Changing a minibinder against glutathione S-transferase T3-like

Target, from Rutidosis leptorrhynchoides (possibly one domain of the protein): MQETQTDIEEVEETQETAASKKGKRAKVMWSDEESRILAECWMRATLNPNIGNSQTHSSFWGTVRQDYNSKVREQRRMDQISGKWTKMAKDIKLFVALYEKLVKHWPSGANDNDIMMSVKKAFREQQKKAFAYEDARRVVRDCPQFQV

Starting minibinder, 82 residues: QSPEEILFDLLFGYPGNLARKLLKEVIETIKQFQAENKWPNIGEKALKKLEEIKENVDKLTDKELIAKIARVIMEAIEEEDQ

Predicted complex (target, then binder):
Amino acid sequence: MQETQTDIEEVEETQETAASKKGKRAKVMWSDEESRILAECWMRATLNPNIGNSQTHSSFWGTVRQDYNSKVREQRRMDQISGKWTKMAKDIKLFVALYEKLVKHWPSGANDNDIMMSVKKAFREQQKKAFAYEDARRVVRDCPQFQV
Amino acid sequence: QSPEEILFDLLFGYPGNLARKLLKEVIETIKQFQAENKWPNIGEKALKKLEEIKENVDKLTDKELIAKIARVIMEAIEEEDQ
């Protein structure tokens, strides 16, 4: 049984040296829903004009973390938040770049499904993994960090 | 901590209305990479592109500026991967 909220987090971190080979992936895995929520929280933070010019890099990620942790059960540390988003964002940028290349040269008459299937295939060939962040991509697709 | 990780952390760690602050931080960071001999050729090319963006910054919206910065960073990372 979960003894306390801190016990769950401490047990996972304490086991990290002994179980980092296996159990770490199972407990660190992010669901599709969690990834989408993280993207939404990141986007809100980038659009928030109340963060003044003196905003530090760590205060930005603190804002994202607070928003995220208010919407999910499994609480995450700030380094988990920023690390996960950085990895997601890299994949999304690579996916968008492939999409733009294919759309630019796509034959007339192709539908969106055909283009998307080709992009997913190209991503898998290039990155050696399936693209995992379609919902997050839709959330952030109009953000300037992700424009070509 | 690799140059890629540092630059992505910067790119995604600022709100959109701080685009000029982001530009300054990316330029300073790449200059530091050059001083540490981490990206001598790629960093010089990226810095040239960023200085050109800086010279035209008054003609750009925040969204346009961020998009241009992101493109320079992505191009530099892709060149490093070869």

The target site combined helical residues, including W42, T46, H57, F60, W61, W85, K90 and K93, with loop stretches at N48 to Q55 and P144 to V148. The binder faced it mainly with helix 1, the following loop and helix 4. All structures and binding effects here were computed, and none is an experimental finding. Each candidate was built on and compared with the working design, meaning the best one so far.

The first candidate combined F8→G, D9→Y, L11→K and F12→I in helix 1, for a large predicted loss. Binder F8 had rested on target T86 and K90, D9 on H57, and L11 on Q145, while F12 sat among W42, W85, A89, Q145 and F146. The model could not place the variant reliably. Removing both aromatic rings probably cost much buried surface, though no single change could be blamed.

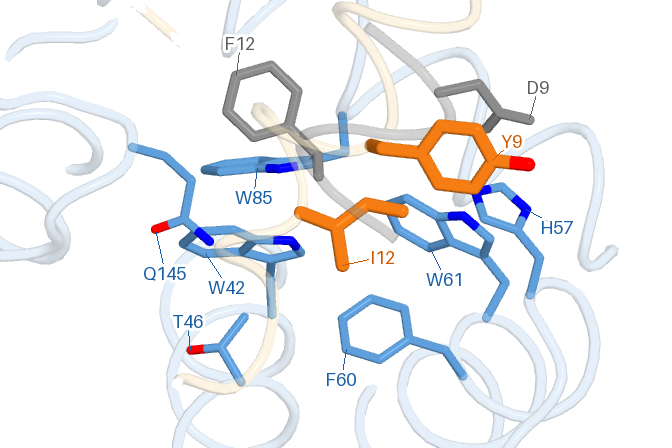
F12→I and D9→Y, overlaid on the earlier pose near target W42, H57 and W85, with old side chains gray, new ones orange and target residues blue. Only one of the repeated predictions is pictured each time, with dashes for its possible hydrogen bonds; only those that persist from model to model count as bonds in the text.

With F12→M and the loop change P15→L, predicted affinity fell sharply and no dependable pose emerged. Binder P15 had lain against target T46, Q55 and F60. Both replacements were hydrophobic but flexible, which suggested that greasiness could not substitute for the shape of one or both rings.

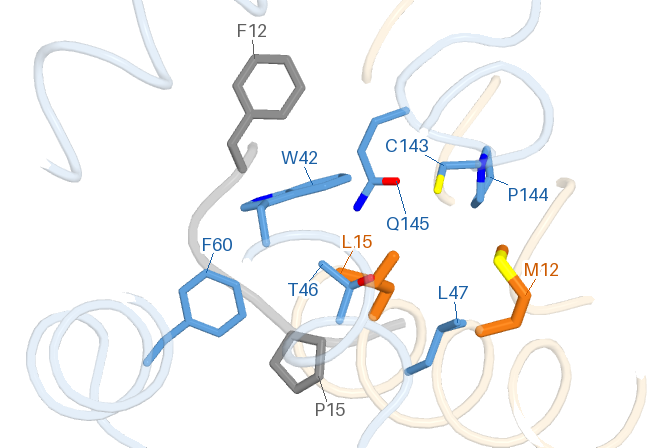
F12→M and P15→L, overlaid on the earlier pose near target W42, T46 and F60.

K63→R and A70→E, both in helix 4, made the design far less likely to bind, by the model. The original residues had touched target P144 and Q145, respectively. With no trustworthy pose, the cause was uncertain, but a charged glutamate may have been hard to fit where alanine had packed.

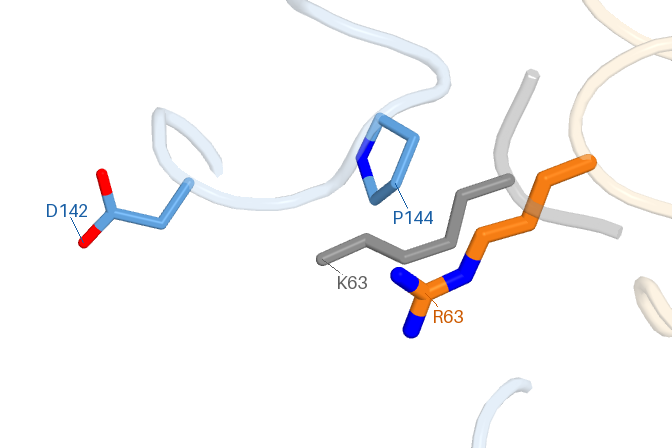
K63→R beside target D142 and P144.

The candidate with D9→H and G13→V was expected to be a much weaker binder. Binder D9 had hydrogen-bonded to target H57 through its backbone, and loop residue G13 had just grazed H57, F60 and W61. The variant's placement was unresolved. A branched valine could have crowded those rings or strained the loop.

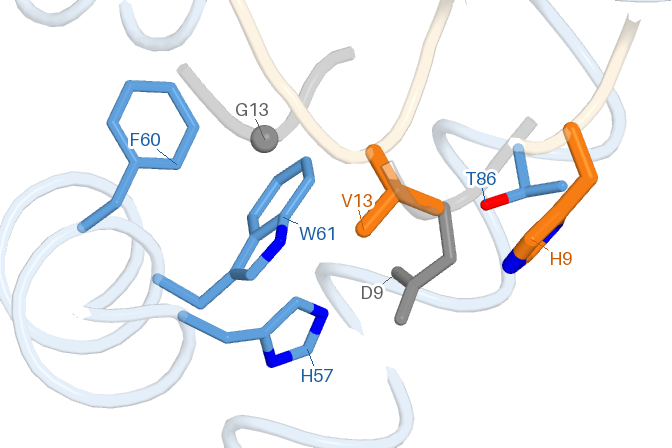
G13→V and D9→H near target H57, F60 and W61.

P15→H alone brought a large predicted loss. The histidine hydrogen-bonded to the target's T46 backbone and packed against T46, I51 and Q55, but the F60 contact disappeared. So did the hydrogen bonds from binder G16 to target T46 and from binder K21 to target Q55. Proline seemed to hold the loop in a shape that served its neighbors.

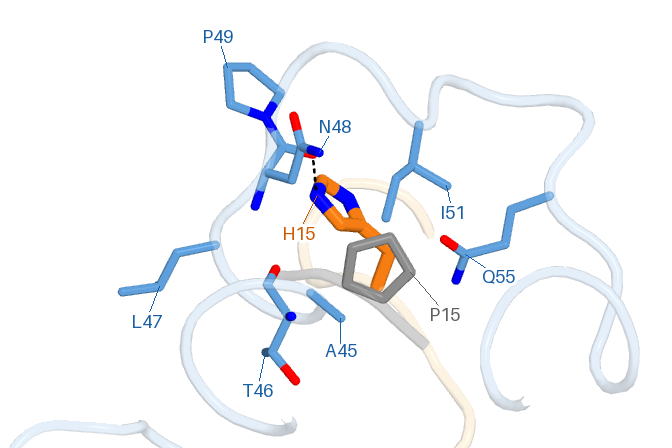
P15→H among target T46, I51 and Q55.

Predicted affinity decreased with N17→A in the loop and I66→V in helix 4. Position 17 lost a faint touch on target P49 while still brushing I51, and valine kept isoleucine's contacts with P144 and Q145. These small differences did not explain the result.

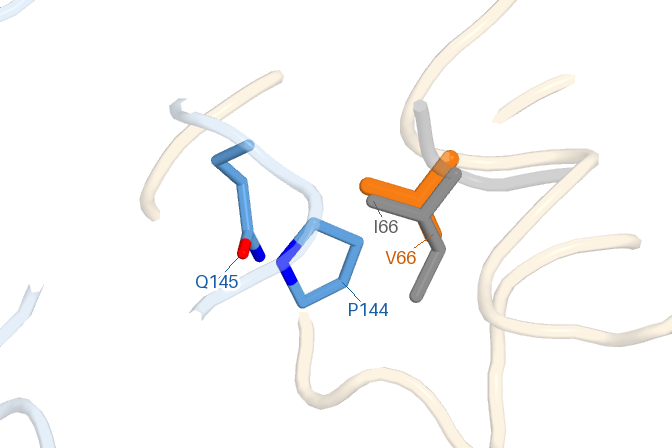
I66→V against target P144 and Q145.

F12→E gave a candidate that was much less likely to bind, by the model. Glutamate kept the backbone hydrogen bond to target W42, and added a hydrogen bond to W85 and a salt bridge with K93. However, it no longer packed against W42, Q145 or F146, and binder P15 slipped off target T46. The polar gains apparently could not pay for putting a charge where a ring had filled an aromatic pocket.

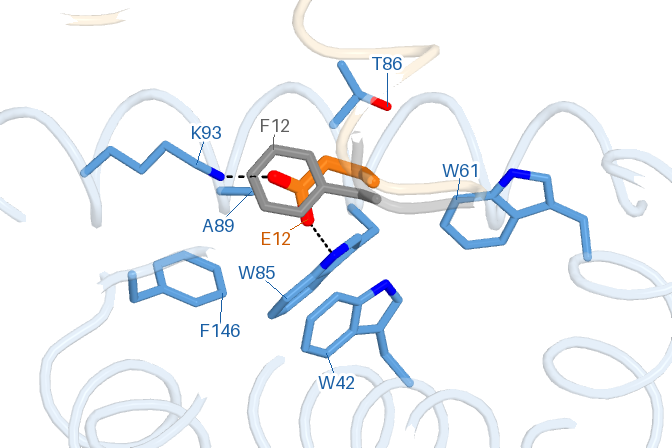
F12→E among target W42, W85, K93 and F146.

K63→A with E78→L produced a predicted gain and became the working design. Alanine still met target P144, and leucine, like the glutamate before it, only skimmed L94, so the contacts offered no clear reason. Shedding charged side chains near nonpolar target residues may have helped, but the credit belonged to the pair.

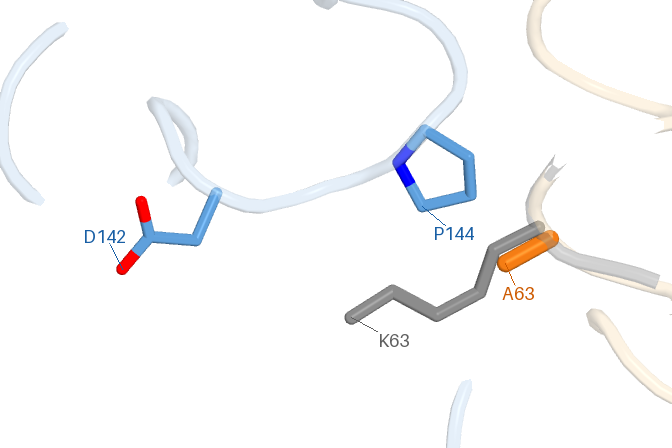
K63→A beside target D142 and P144.

L18→Q increased predicted affinity and was carried forward. In the working design, this loop leucine had hardly reached target G52. Glutamine packed against it and hydrogen-bonded to its backbone, while binder D9 gained a hydrogen bond to target W61. An amide plausibly suited the exposed backbone of this target loop better than a hydrocarbon did.

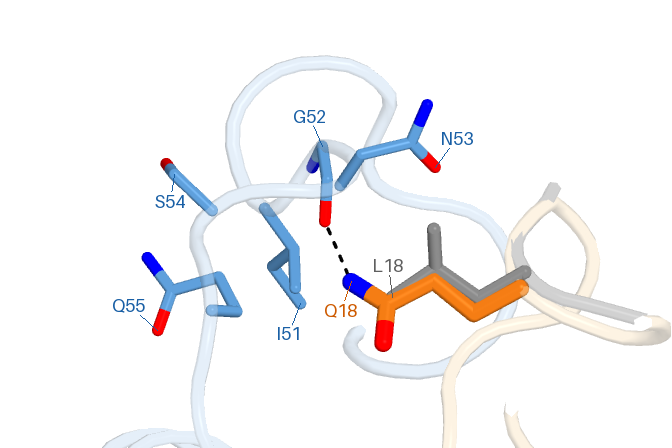
L18→Q beside target G52, N53 and Q55.

Next came F12→R, P15→V, A67→G and L78→V, with a steep drop in predicted affinity and no reliable pose. Binder F12 had filled the aromatic pocket, P15 had covered target T46, I51 and F60, and A67 had touched P144, with L78 at the edge by L94. A charge at position 12 and the missing proline were the likeliest causes, given the earlier single changes.

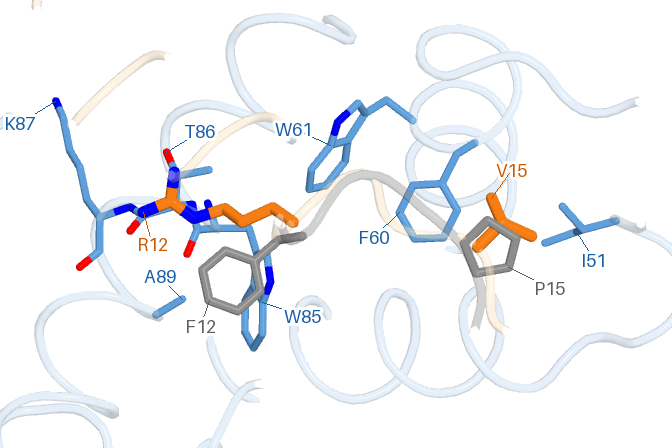
F12→R and P15→V, overlaid on the earlier pose near target I51, F60 and W85.

G13→S together with Y14→Q was a large predicted loss. Serine pressed against target H57 and W61, but glutamine gave up the tyrosine's packing on H57 and made only glancing contacts. Binder D9 lost its backbone hydrogen bond to H57 and its bond to W61, and F8 left target T86, suggesting that the disturbance spread into helix 1.

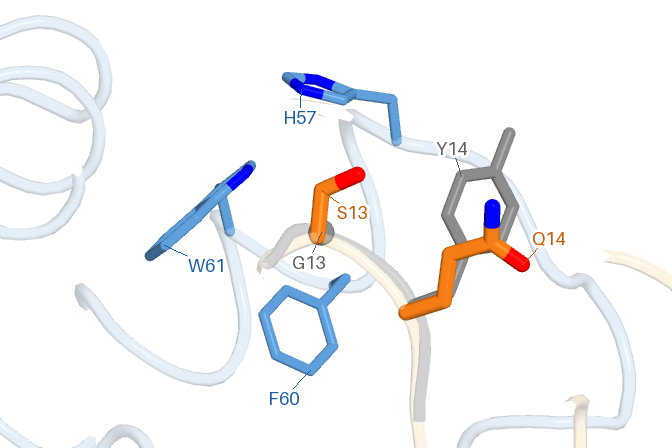
G13→S and Y14→Q near target H57, F60 and W61.

A candidate carrying D9→M, Q18→T, A67→L and R71→W was expected to bind far more weakly, and the model found no convincing placement. The changes removed side chains that had hydrogen-bonded to the target (D9 to H57 and W61, Q18 to G52, R71 to V148) and added bulk beside target P144. Any of these could have contributed.

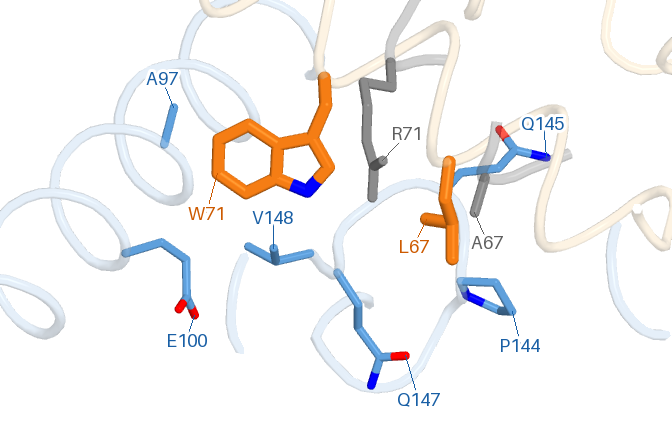
A67→L and R71→W near target P144, Q145 and V148.

Y14→Q on its own lowered predicted affinity, though less than it had alongside G13→S. Packing against target H57 again gave way to faint contacts, here with T46 and F60, and binder D9 and F12 both lost hold of target W61. The tyrosine ring probably helped seat this stretch of the binder.

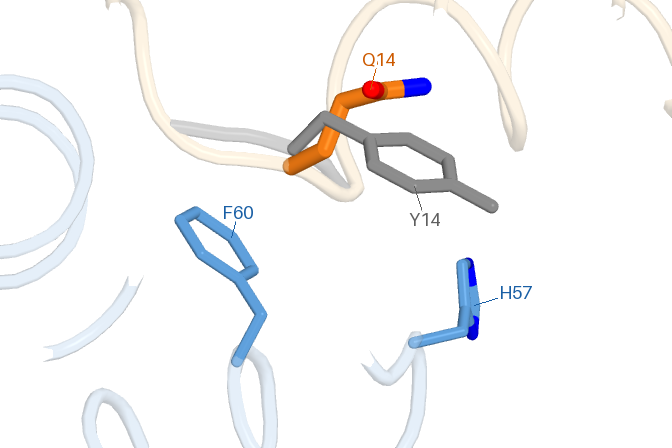
Y14→Q near target H57 and F60.

Pairing I66→V with L78→F made binding much less likely, by the model. Valine retained target P144 and Q145, and phenylalanine actually packed on L94, which leucine had only brushed. The contacts did not account for the loss, and a closer contact was evidently no guarantee of a gain.

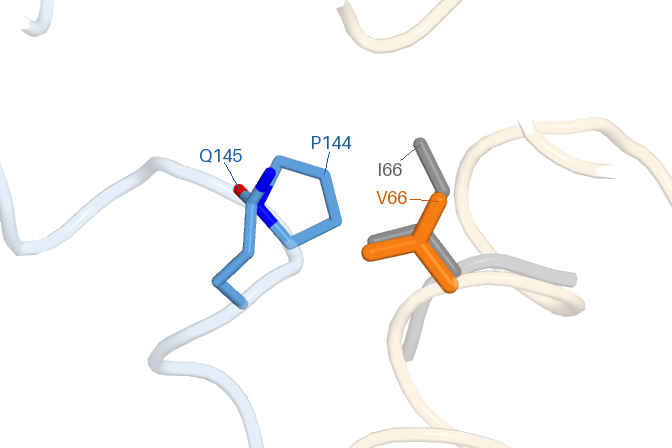
I66→V next to target P144 and Q145.

G13→S by itself yielded a design expected to be a weaker binder. Serine hydrogen-bonded to target H57 and W61, but binder D9 lost its backbone bond to H57, and F12 lost its packing on W61. In this setting, the hydroxyl seemed to displace existing interactions as it made its own.

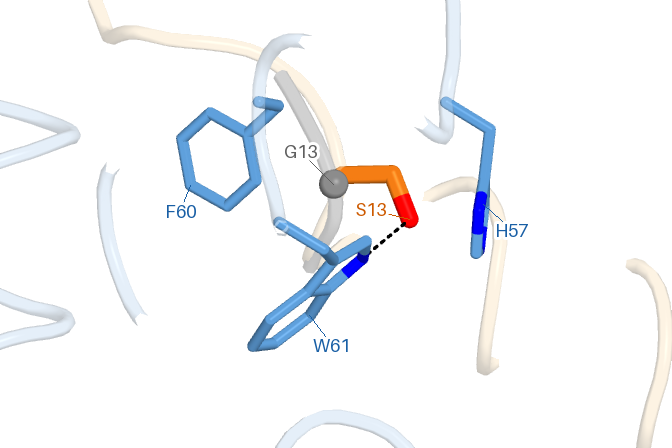
G13→S among target H57, F60 and W61.

L78→V left predicted affinity about the same, and the working design kept its leucine. Valine made no persistent target contact, so the light touch on L94 had apparently been worth little.

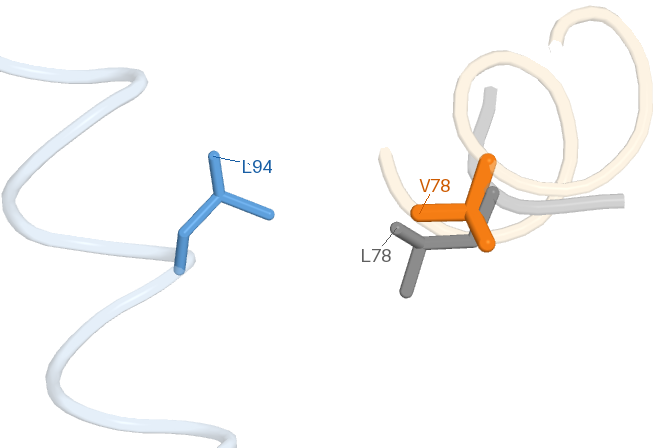
L78→V near target L94.

For F8→Y, the result was a predicted loss. The ring kept target K90 but traded T86 for K93, and binder R71 lost its hydrogen bond to the target's V148 backbone. The added hydroxyl may have shifted the binder enough to loosen helix 4.

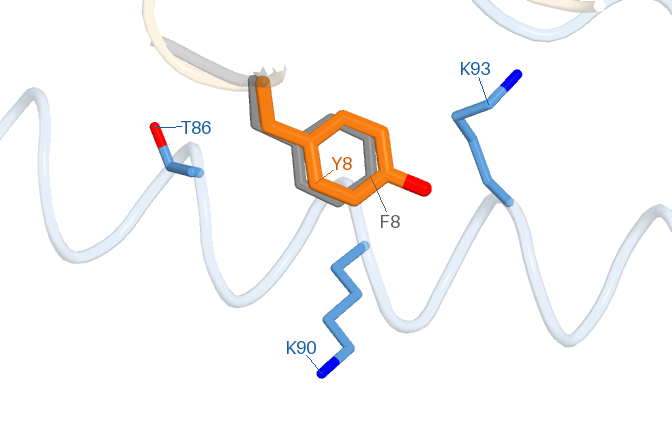
F8→Y among target T86, K90 and K93.

The combination of G13→S, G16→V, I66→V and A70→S increased predicted affinity and became the working design. Binder S13 hydrogen-bonded to target H57 and W61. V16 kept the backbone bond to T46 and reached P144, V66 stayed on P144 and Q145, and S70 added hydrogen bonds to K93 and the Q145 backbone. Binder Y14 gained a backbone bond to T46, while D9 lost its backbone bond to H57 and its bond to W61, and F8 moved from T86 to K93. Since G13→S had been unfavorable alone and I66→V had appeared only in losing pairs, V16 and S70 were plausible sources of the gain, but neither was tested separately.

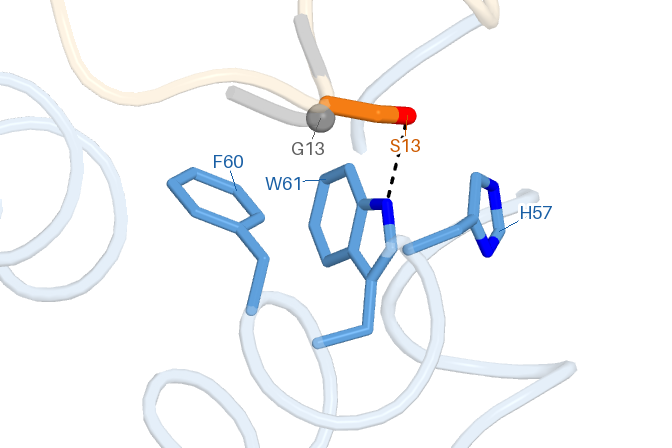
G13→S beside target H57, F60 and W61.

That candidate was the best overall, carrying K63→A, E78→L, L18→Q, G13→S, G16→V, I66→V and A70→S. It had a confidently modelled interface and was expected to be a much stronger binder than the start.

Final sequence: QSPEEILFDLLFSYPVNQARKLLKEVIETIKQFQAENKWPNIGEKALKKLEEIKENVDKLTDAELVAKISRVIMEAILEEDQ

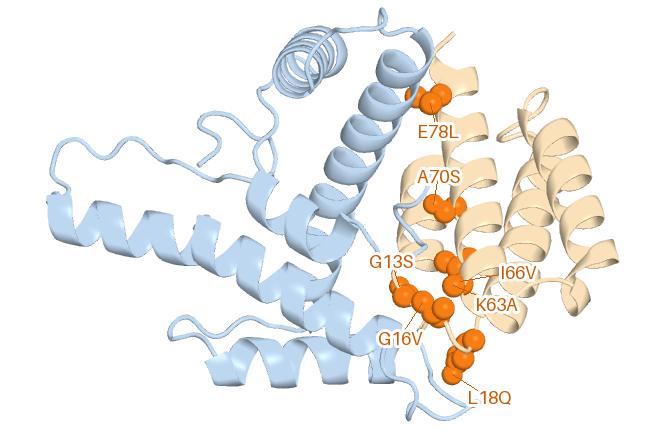
The whole final complex, with the target pale blue, the binder pale orange and the side chains that differ from the start as orange spheres.

For this target, the predictions favored phenylalanine at binder position 12, in the pocket of target W42, W85 and F146, and proline at 15, against T46 and F60. They preferred phenylalanine to tyrosine at 8, and tyrosine to glutamine at 14. At 18 they favored glutamine facing the target's G52 to Q55 loop, although in the final complex it packed on Q55 without the G52 hydrogen bond. Around target P144 and Q145, the favored set was compact: V16, A63, V66, A67 and a small hydrogen-bonding S70, supported only in combination. Binder D9, K21 and R71 supplied further polar links, while position 78 accepted leucine or valine.

The predictions argued against charge at 12, replacing the proline at 15, and serine at 13 without its accompanying changes. Larger residues at 67, 70 or 78 also appeared only in losing combinations. A new hydrogen bond was a poor trade when it came at the cost of the central packing.